# Substitutions in an antibody Fv against a type II restriction-modification system methylation subunit

The target was a type II restriction-modification system methylation subunit from Gammaproteobacteria.

Target sequence: MATIVNTKLGEHRGKKRVWLEGQKLLREGYYPGMKYDLELKDSQVVLRVKEEGKFTISKRERNGRVSPIIDLTVQELATVFDGVEMLRVFIRNGAIVISAHHQQERVIERVNRLISKLENGESLSVCSLFHGGA

Starting Fv, numbered sequentially along each chain: VH: QVQLQQPGAELVKPGTSMKLSCKASGYSKTSNLLHWVKQRPGQGLEWIGMIHLEVGVPKYNENFKSKATLTVDKSSSTAYMQFSSLTSEDSAVYYCVRYGPISSDSDSENDYWGQGTTLTVSS VL: DIVLTQSPASLAVSLGQRATISCRASESLGDFFSNEMHWYQQKPGQPPKLLIFRVSELASGIPVRFSGSGSRTDFTLTINPVEADDVATYYCHQYFMQKTTFGSGTKLEIK

In silico complex, binder last:
Amino acid sequence: MATIVNTKLGEHRGKKRVWLEGQKLLREGYYPGMKYDLELKDSQVVLRVKEEGKFTISKRERNGRVSPIIDLTVQELATVFDGVEMLRVFIRNGAIVISAHHQQERVIERVNRLISKLENGESLSVCSLFHGGA
Amino acid sequence: QVQLQQPGAELVKPGTSMKLSCKASGYSKTSNLLHWVKQRPGQGLEWIGMIHLEVGVPKYNENFKSKATLTVDKSSSTAYMQFSSLTSEDSAVYYCVRYGPISSDSDSENDYWGQGTTLTVSS
Amino acid sequence: DIVLTQSPASLAVSLGQRATISCRASESLGDFFSNEMHWYQQKPGQPPKLLIFRVSELASGIPVRFSGSGSRTDFTLTINPVEADDVATYYCHQYFMQKTTFGSGTKLEIK
Repeated sequence: MATIVNTKLGEHRGKKRVWLEGQKLLREGYYPGMKYDLELKDSQVVLRVKEEGKFTISKRERNGRVSPIIDLTVQELATVFDGVEMLRVFIRNGAIVISAHHQQERVIERVNRLISKLENGESLSVCSLFHGGA
Repeated sequence: QVQLQQPGAELVKPGTSMKLSCKASGYSKTSNLLHWVKQRPGQGLEWIGMIHLEVGVPKYNENFKSKATLTVDKSSSTAYMQFSSLTSEDSAVYYCVRYGPISSDSDSENDYWGQGTTLTVSS
Repeated sequence: DIVLTQSPASLAVSLGQRATISCRASESLGDFFSNEMHWYQQKPGQPPKLLIFRVSELASGIPVRFSGSGSRTDFTLTINPVEADDVATYYCHQYFMQKTTFGSGTKLEIK
């Protein structure tokens, strides 16, 4: 089983950034202080938990609560995700897989949400669908 | 130095509820994940679950979810295991442990084990 | 859930000879963590003590007569030569992020 997160490829001081935090990490067994390495695989960045990993899951303290943070700003993000705005992140037991969330998939998801609203909501007035230009 | 302090023995009656303690002290080069392990007399080791000493969110062996509740008092670095309703099957030694080399959040070359609490559930 | 089955359950070995203890996992951890198998020694009245971690790495202060090997589902602890101080119960132990388990245990005695 995996936790799936759709997130924006961020930017900080001119570098691409991936930010993951909180319960989604804890749920899958990722805690502060755990070490990991990064691997590039095709068009993916893979985080592997490893005893002598180069990176460490950090912590954030807010309102007395401590939660895990994965904050990636490595140069490989710019290479792997050139021209990418959105990411799909699979948080699995032992590995986190970060992939581009393709534009076509986002469009399909928007259309499906609209269809669901029409099916569950009121019948829209014919006027709102077909009357008027712009 | 890292130490895990547990009471040596507890004698309780069936059907009661009880809370075992494990106080962590020393510098935190080792893991902040504190694990609980059960060992019945003459039997093997069973993993109960773990809790992170700062985050306070536990994970459980499925077989123990209905029996044990893990908590931590962050200010005193003391972990607790509370039993829901004791039976004679709960009579065992209970260890707490902070793993060293096998835990990815540890820089220690050593495990740190409590000396164990011997729990006897007897009518 | 992964089950760790050790064989034999008990073993009697003469001083100076080799002892071999096997641990079989009911399934591999998968691509990422198949090497997360460890070995512990426990003497009566004491907590377990780490001997070998990640299949074959010797823990601090452990004599080189202890060694480990294996992969995927089959792992071995070897004690060579066996000494009187080695009388104990030995456990394989899988540790990985969420759930961990201990093997069934192997009691070592001197003939």

All structures and all gains or losses in binding described here were computational predictions, unchecked by experiment.

## Heavy P to L at position 101

The first variant, P to L at heavy position 101, scored far below the starting design, which remained the template. The proline sat in CDR-H3 and only grazed target E51. With leucine, no reliable binding pose emerged, a loss that so faint a contact did not explain.

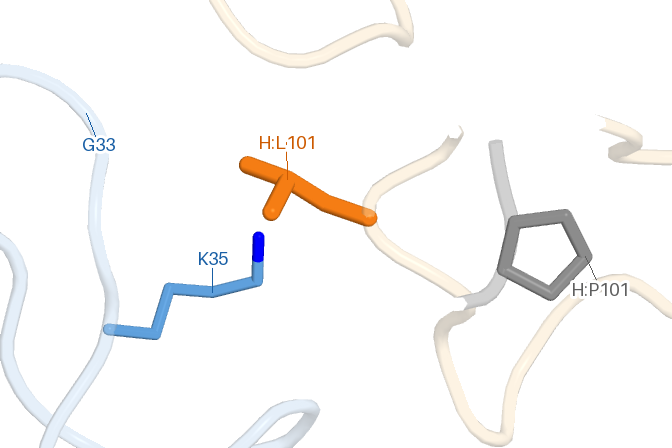
Heavy P to L at position 101, overlaid on the template's pose near target G33 and K35, with the old side chain gray, the new one orange and target residues blue. Only one of the repeated predictions is pictured each time, with dashes for its possible hydrogen bonds; some don't hold up in repeat predictions, and the text doesn't count them.

## Heavy V to A at position 55 and K to L at 59, light F to N at 96

Combining V to A at heavy position 55, K to L at heavy 59 and F to N at light 96 gave a variant that scored below the template. Heavy V55 had rested against target L26, Y31, P32 and V66, heavy K59 had hydrogen-bonded to the backbone of target R27, and light F96 had covered target G94.

The Fv now adopted a different pose, with heavy A55 brushing target A78, heavy L59 against target E76 and T79, and light N96 against target K41. Trimming several contacts at once probably undermined the original site, although no single substitution could be blamed. None was kept.

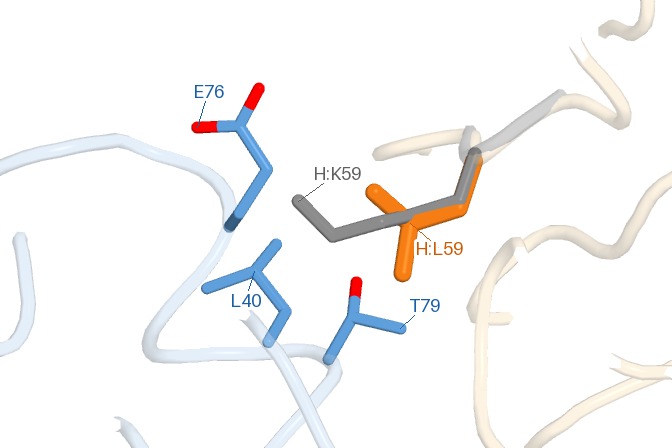
Heavy K to L at position 59 near target L40, E76 and T79, with the template overlaid on the new pose.

## Light F to L at position 32

F to L at light position 32 scored about level with the template and was not adopted. In CDR-L1, the phenylalanine had packed against target R48 and A95, whereas leucine only skimmed target R48, N93 and G94. The ring's packing apparently contributed little.

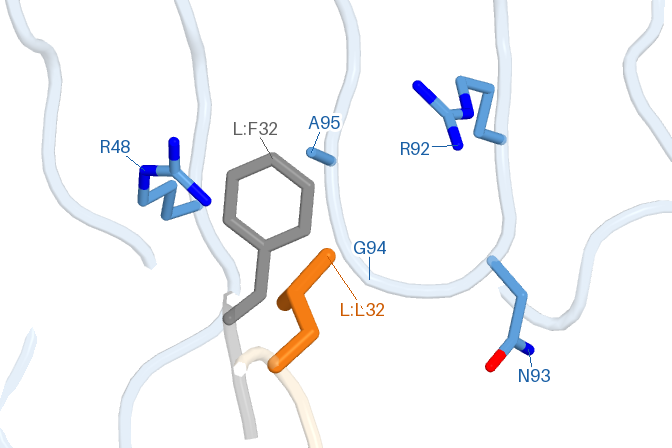
Light F to L at position 32, beside target R48, R92, N93, G94 and A95.

## Light M to L at position 97

With M to L at light position 97, the design scored below the template. This CDR-L3 methionine had reached target G29, Y30, M34, V49, N93 and G94. Leucine retained only Y30, M34 and N93, and new packing between heavy K59 and target Y31 did not compensate. The longer, flexible methionine probably fitted this patch better than a branched side chain, and it stayed.

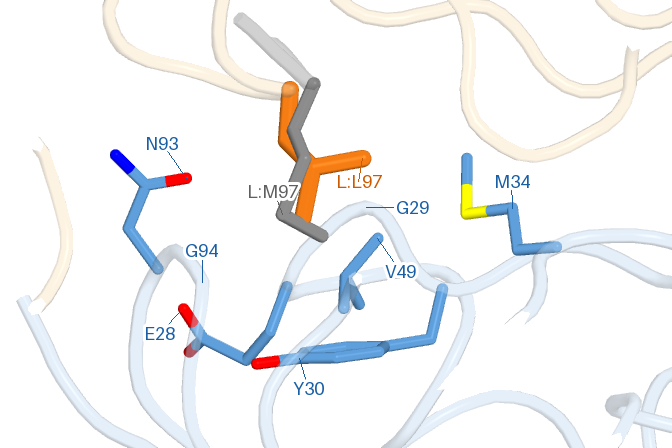
Light M to L at position 97, among target E28, G29, Y30, M34, V49, N93 and G94.

## Heavy K to S at position 29 and P to L at 101, light E to Y at 36

A variant carrying K to S at heavy position 29, P to L at heavy 101 and E to Y at light 36 scored above the template and replaced it. Heavy position 29 had no stable target contact before or after, and heavy L101 grazed target E51 as proline had. Light Y36 lightly met target V49 and E51, where the glutamate had made no lasting contact. Meanwhile, light M97 lost its packing against target N93.

Removing a negative charge near target E51 may have eased repulsion, but that substitution was never tested alone. The contacts did not reveal why heavy L101, so damaging by itself, was acceptable in this company.

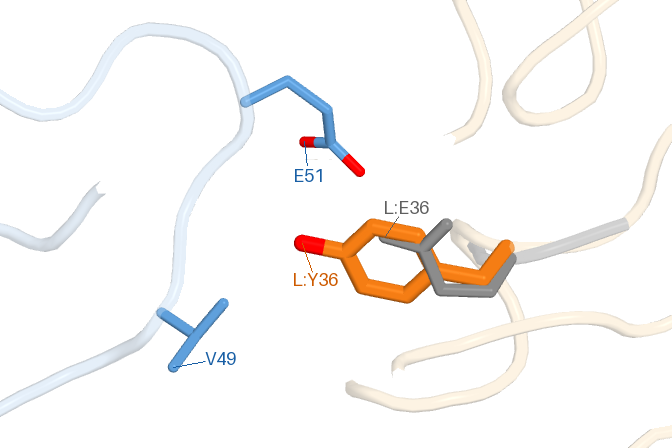
Light E to Y at position 36 near target V49 and E51, with the earlier binder overlaid on the new pose.

## Heavy L to I at position 33 and L to F at 101, light L to K at 29

Together, L to I at heavy position 33, L to F at heavy 101 and L to K at light 29 scored much like the template, which was retained. Heavy I33 only brushed target Y31 and P32, whereas leucine had packed against Y31. Heavy F101 made firmer contact with target E51, and light position 29 lost a faint touch on target E119.

The pose also shifted. New packing appeared, including heavy S31 against target G33, while hydrogen bonds from heavy H52 and S104 to the target backbone disappeared. Gains and losses seemed to cancel.

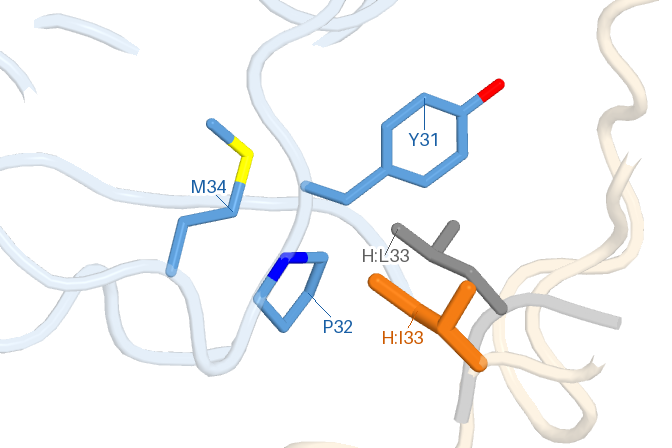
Heavy L to I at position 33, beside target Y31, P32 and M34.

## Heavy E to A at position 54 and K to G at 59, light Q to K at 98

E to A at heavy position 54, K to G at heavy 59 and Q to K at light 98 jointly scored far below the template and were discarded. Heavy E54 had formed a salt bridge with target K59, and heavy K59 had hydrogen-bonded to the backbone of target L26 and R27. Light Q98 had bonded to the backbone of target E28 and packed against target G29. The variant could not be placed with confidence, plausibly because it gave up several polar anchors together.

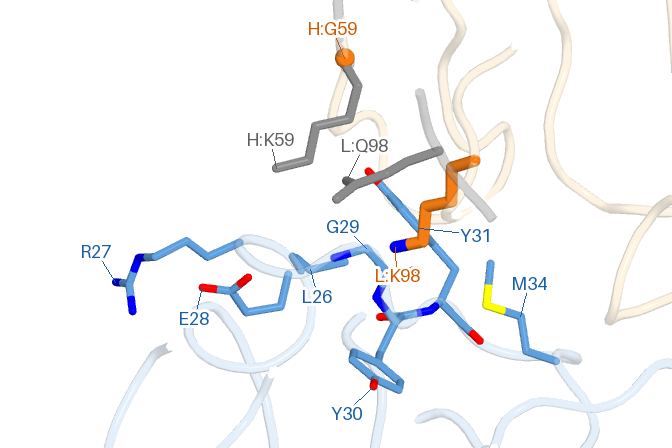
Light Q to K at position 98 and heavy K to G at 59, overlaid on the template's pose near target L26 through Y31 and M34.

## Heavy M to P at position 50

Substituting M to P at heavy position 50 left the design scoring far below the template, so methionine stayed. It had packed against target Y31, while proline made no stable contact. Proline also restricts the backbone and lacks an amide hydrogen, so it may have distorted the base of CDR-H2.

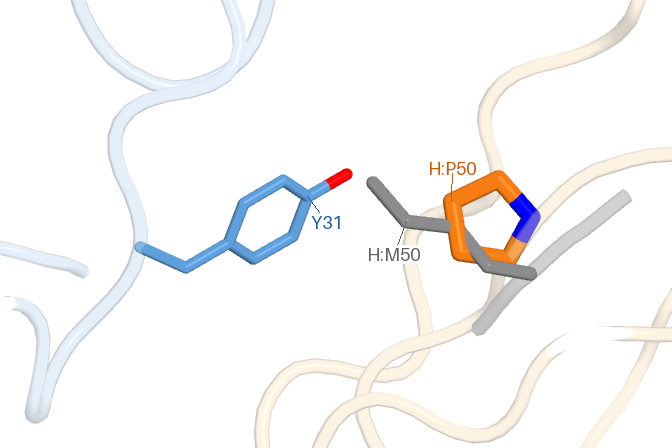
Heavy M to P at position 50, beside target Y31.

## Heavy V to Y at position 57

V to Y at heavy position 57 scored above the template and was carried forward. In CDR-H2, valine had packed against target L26 and made a backbone hydrogen bond to target Y31. Tyrosine preserved both and added packing against target Q23 and Y31. Its larger ring probably covered this surface more fully, outweighing the contact that heavy V55 lost with target Y31.

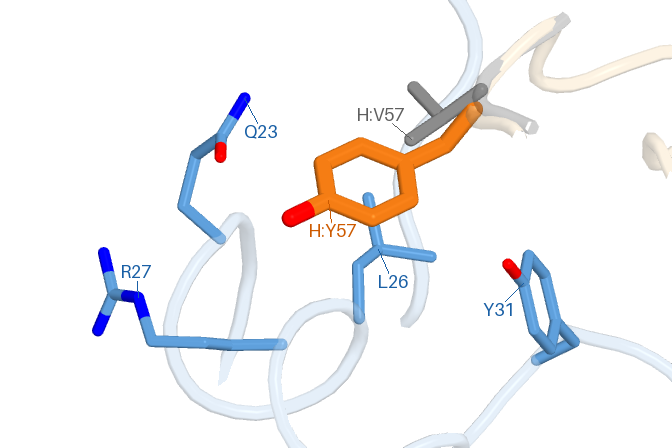
Heavy V to Y at position 57, beside target Q23, L26, R27 and Y31.

## Heavy M to I at position 50, light F to N at 33 and Y to H at 36

The combination of M to I at heavy position 50, F to N at light 33 and Y to H at light 36 scored on a par with the template and was set aside. Heavy position 50 lost its contact with target Y31, and light position 33 lost target N93. In exchange, light H36 hydrogen-bonded to target E51, which tyrosine had merely grazed, and light K99 picked up target N93.

Isoleucine thus gave up the same contact as proline had, without a net penalty. This suggested that proline's harm was structural, although the accompanying substitutions could have masked a cost.

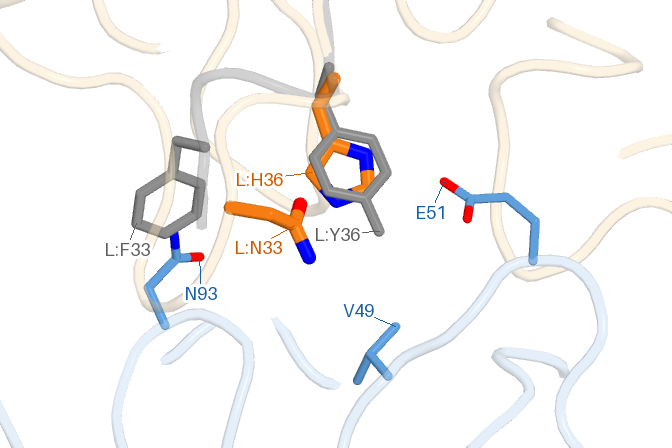
Light Y to H at position 36 and F to N at 33, near target V49, E51 and N93.

## Heavy D to N at position 105

The variant with D to N at heavy position 105 scored below the template and was dropped. The CDR-H3 aspartate had packed against target G33 and M34, but asparagine reached only G33. As the two are similar in size, the negative charge may have mattered, perhaps because target K35 lay nearby.

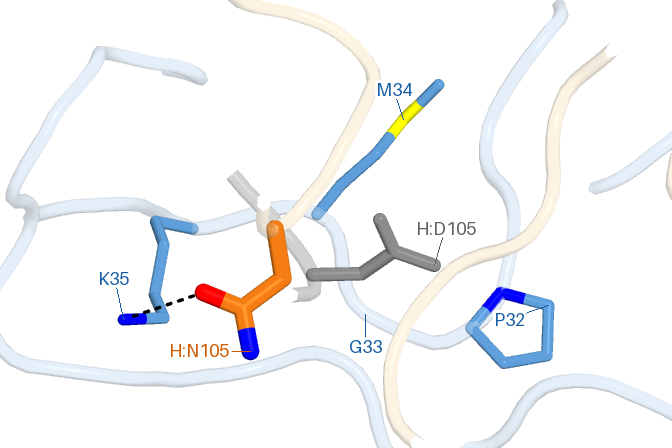
Heavy D to N at position 105, beside target P32, G33, M34 and K35.

## Heavy E to V at position 54

E to V at heavy position 54 scored far below the template, which kept its glutamate. That residue had paired with target K59 and packed against target V66, and with valine no dependable pose was found. Both variants lacking heavy E54 fared this way, pointing to the salt bridge as a likely anchor.

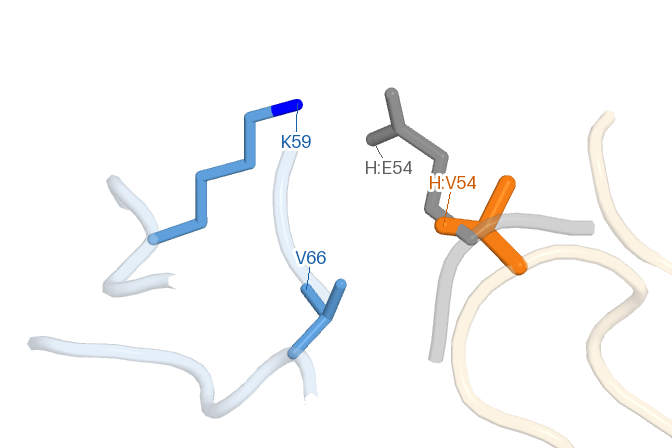
Heavy E to V at position 54, near target K59 and V66.

## Light R to H at position 54

After R to H at light position 54, the design scored below the template and was not kept. The CDR-L2 arginine had both packed against target E51 and formed a salt bridge with it. Histidine, shorter and mostly uncharged, offered only a hydrogen bond. Heavy K59 and light Q98 also lost hydrogen bonds to the backbone of target L26 and G29, respectively. New packing by light F32 and F33 apparently could not make up for these losses.

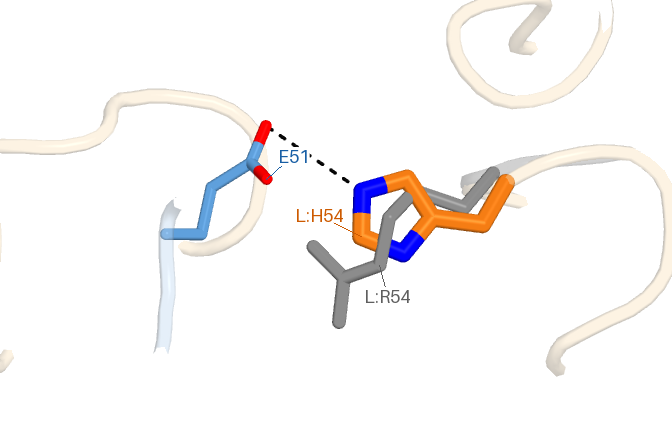
Light R to H at position 54 near target E51, with the template overlaid on the new pose.

## Light F to S at position 33

F to S at light position 33 scored roughly even with the template and did not replace it. Phenylalanine had rested against target N93, while serine made no lasting contact and light Y36 settled against target E51. As with asparagine earlier, the ring appeared dispensable.

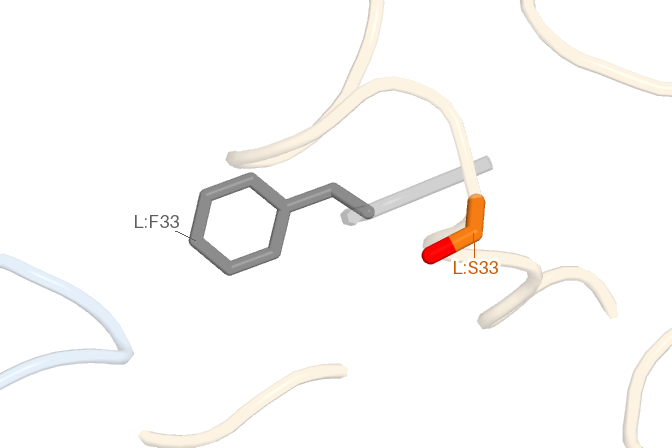
Light F to S at position 33, with the template overlaid on the new pose and no target residue close enough to draw.

## The resulting design

The best design carried heavy K to S at position 29, V to Y at 57 and P to L at 101, plus light E to Y at 36. It scored far above the start, and its interface was predicted with confidence.

Final Fv: VH: QVQLQQPGAELVKPGTSMKLSCKASGYSSTSNLLHWVKQRPGQGLEWIGMIHLEVGYPKYNENFKSKATLTVDKSSSTAYMQFSSLTSEDSAVYYCVRYGLISSDSDSENDYWGQGTTLTVSS VL: DIVLTQSPASLAVSLGQRATISCRASESLGDFFSNYMHWYQQKPGQPPKLLIFRVSELASGIPVRFSGSGSRTDFTLTINPVEADDVATYYCHQYFMQKTTFGSGTKLEIK

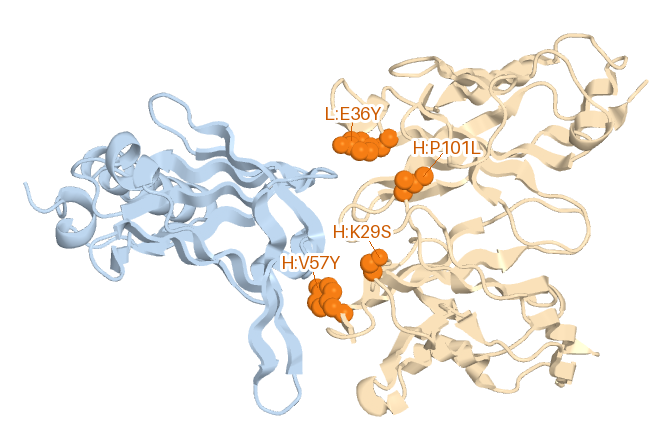
The whole final complex, with the target pale blue, the binder pale orange and side chains that differ from the start as orange spheres.

## What the target wanted from a binder

The predictions favored complementary charges: glutamate at heavy 54 for target K59, arginine at light 54 for target E51, and aspartate at heavy 105 near target K35. Heavy S104, S106 and D107 also engaged that lysine, though they were never varied. For packing, they favored tyrosine at heavy 57 across target Q23, L26 and Y31, and flexible methionine at light 97 against target Y30, M34 and V49.

Heavy V55 and K59 and light F96 and Q98 looked worth preserving, as did an uncharged residue at light 36, but that evidence came only from combined substitutions. Light 32 and 33 tolerated smaller side chains. For predicted binding, the changes to avoid were neutralizing the charged anchors, placing proline at heavy 50 or leucine at light 97, and introducing leucine at heavy 101 on its own.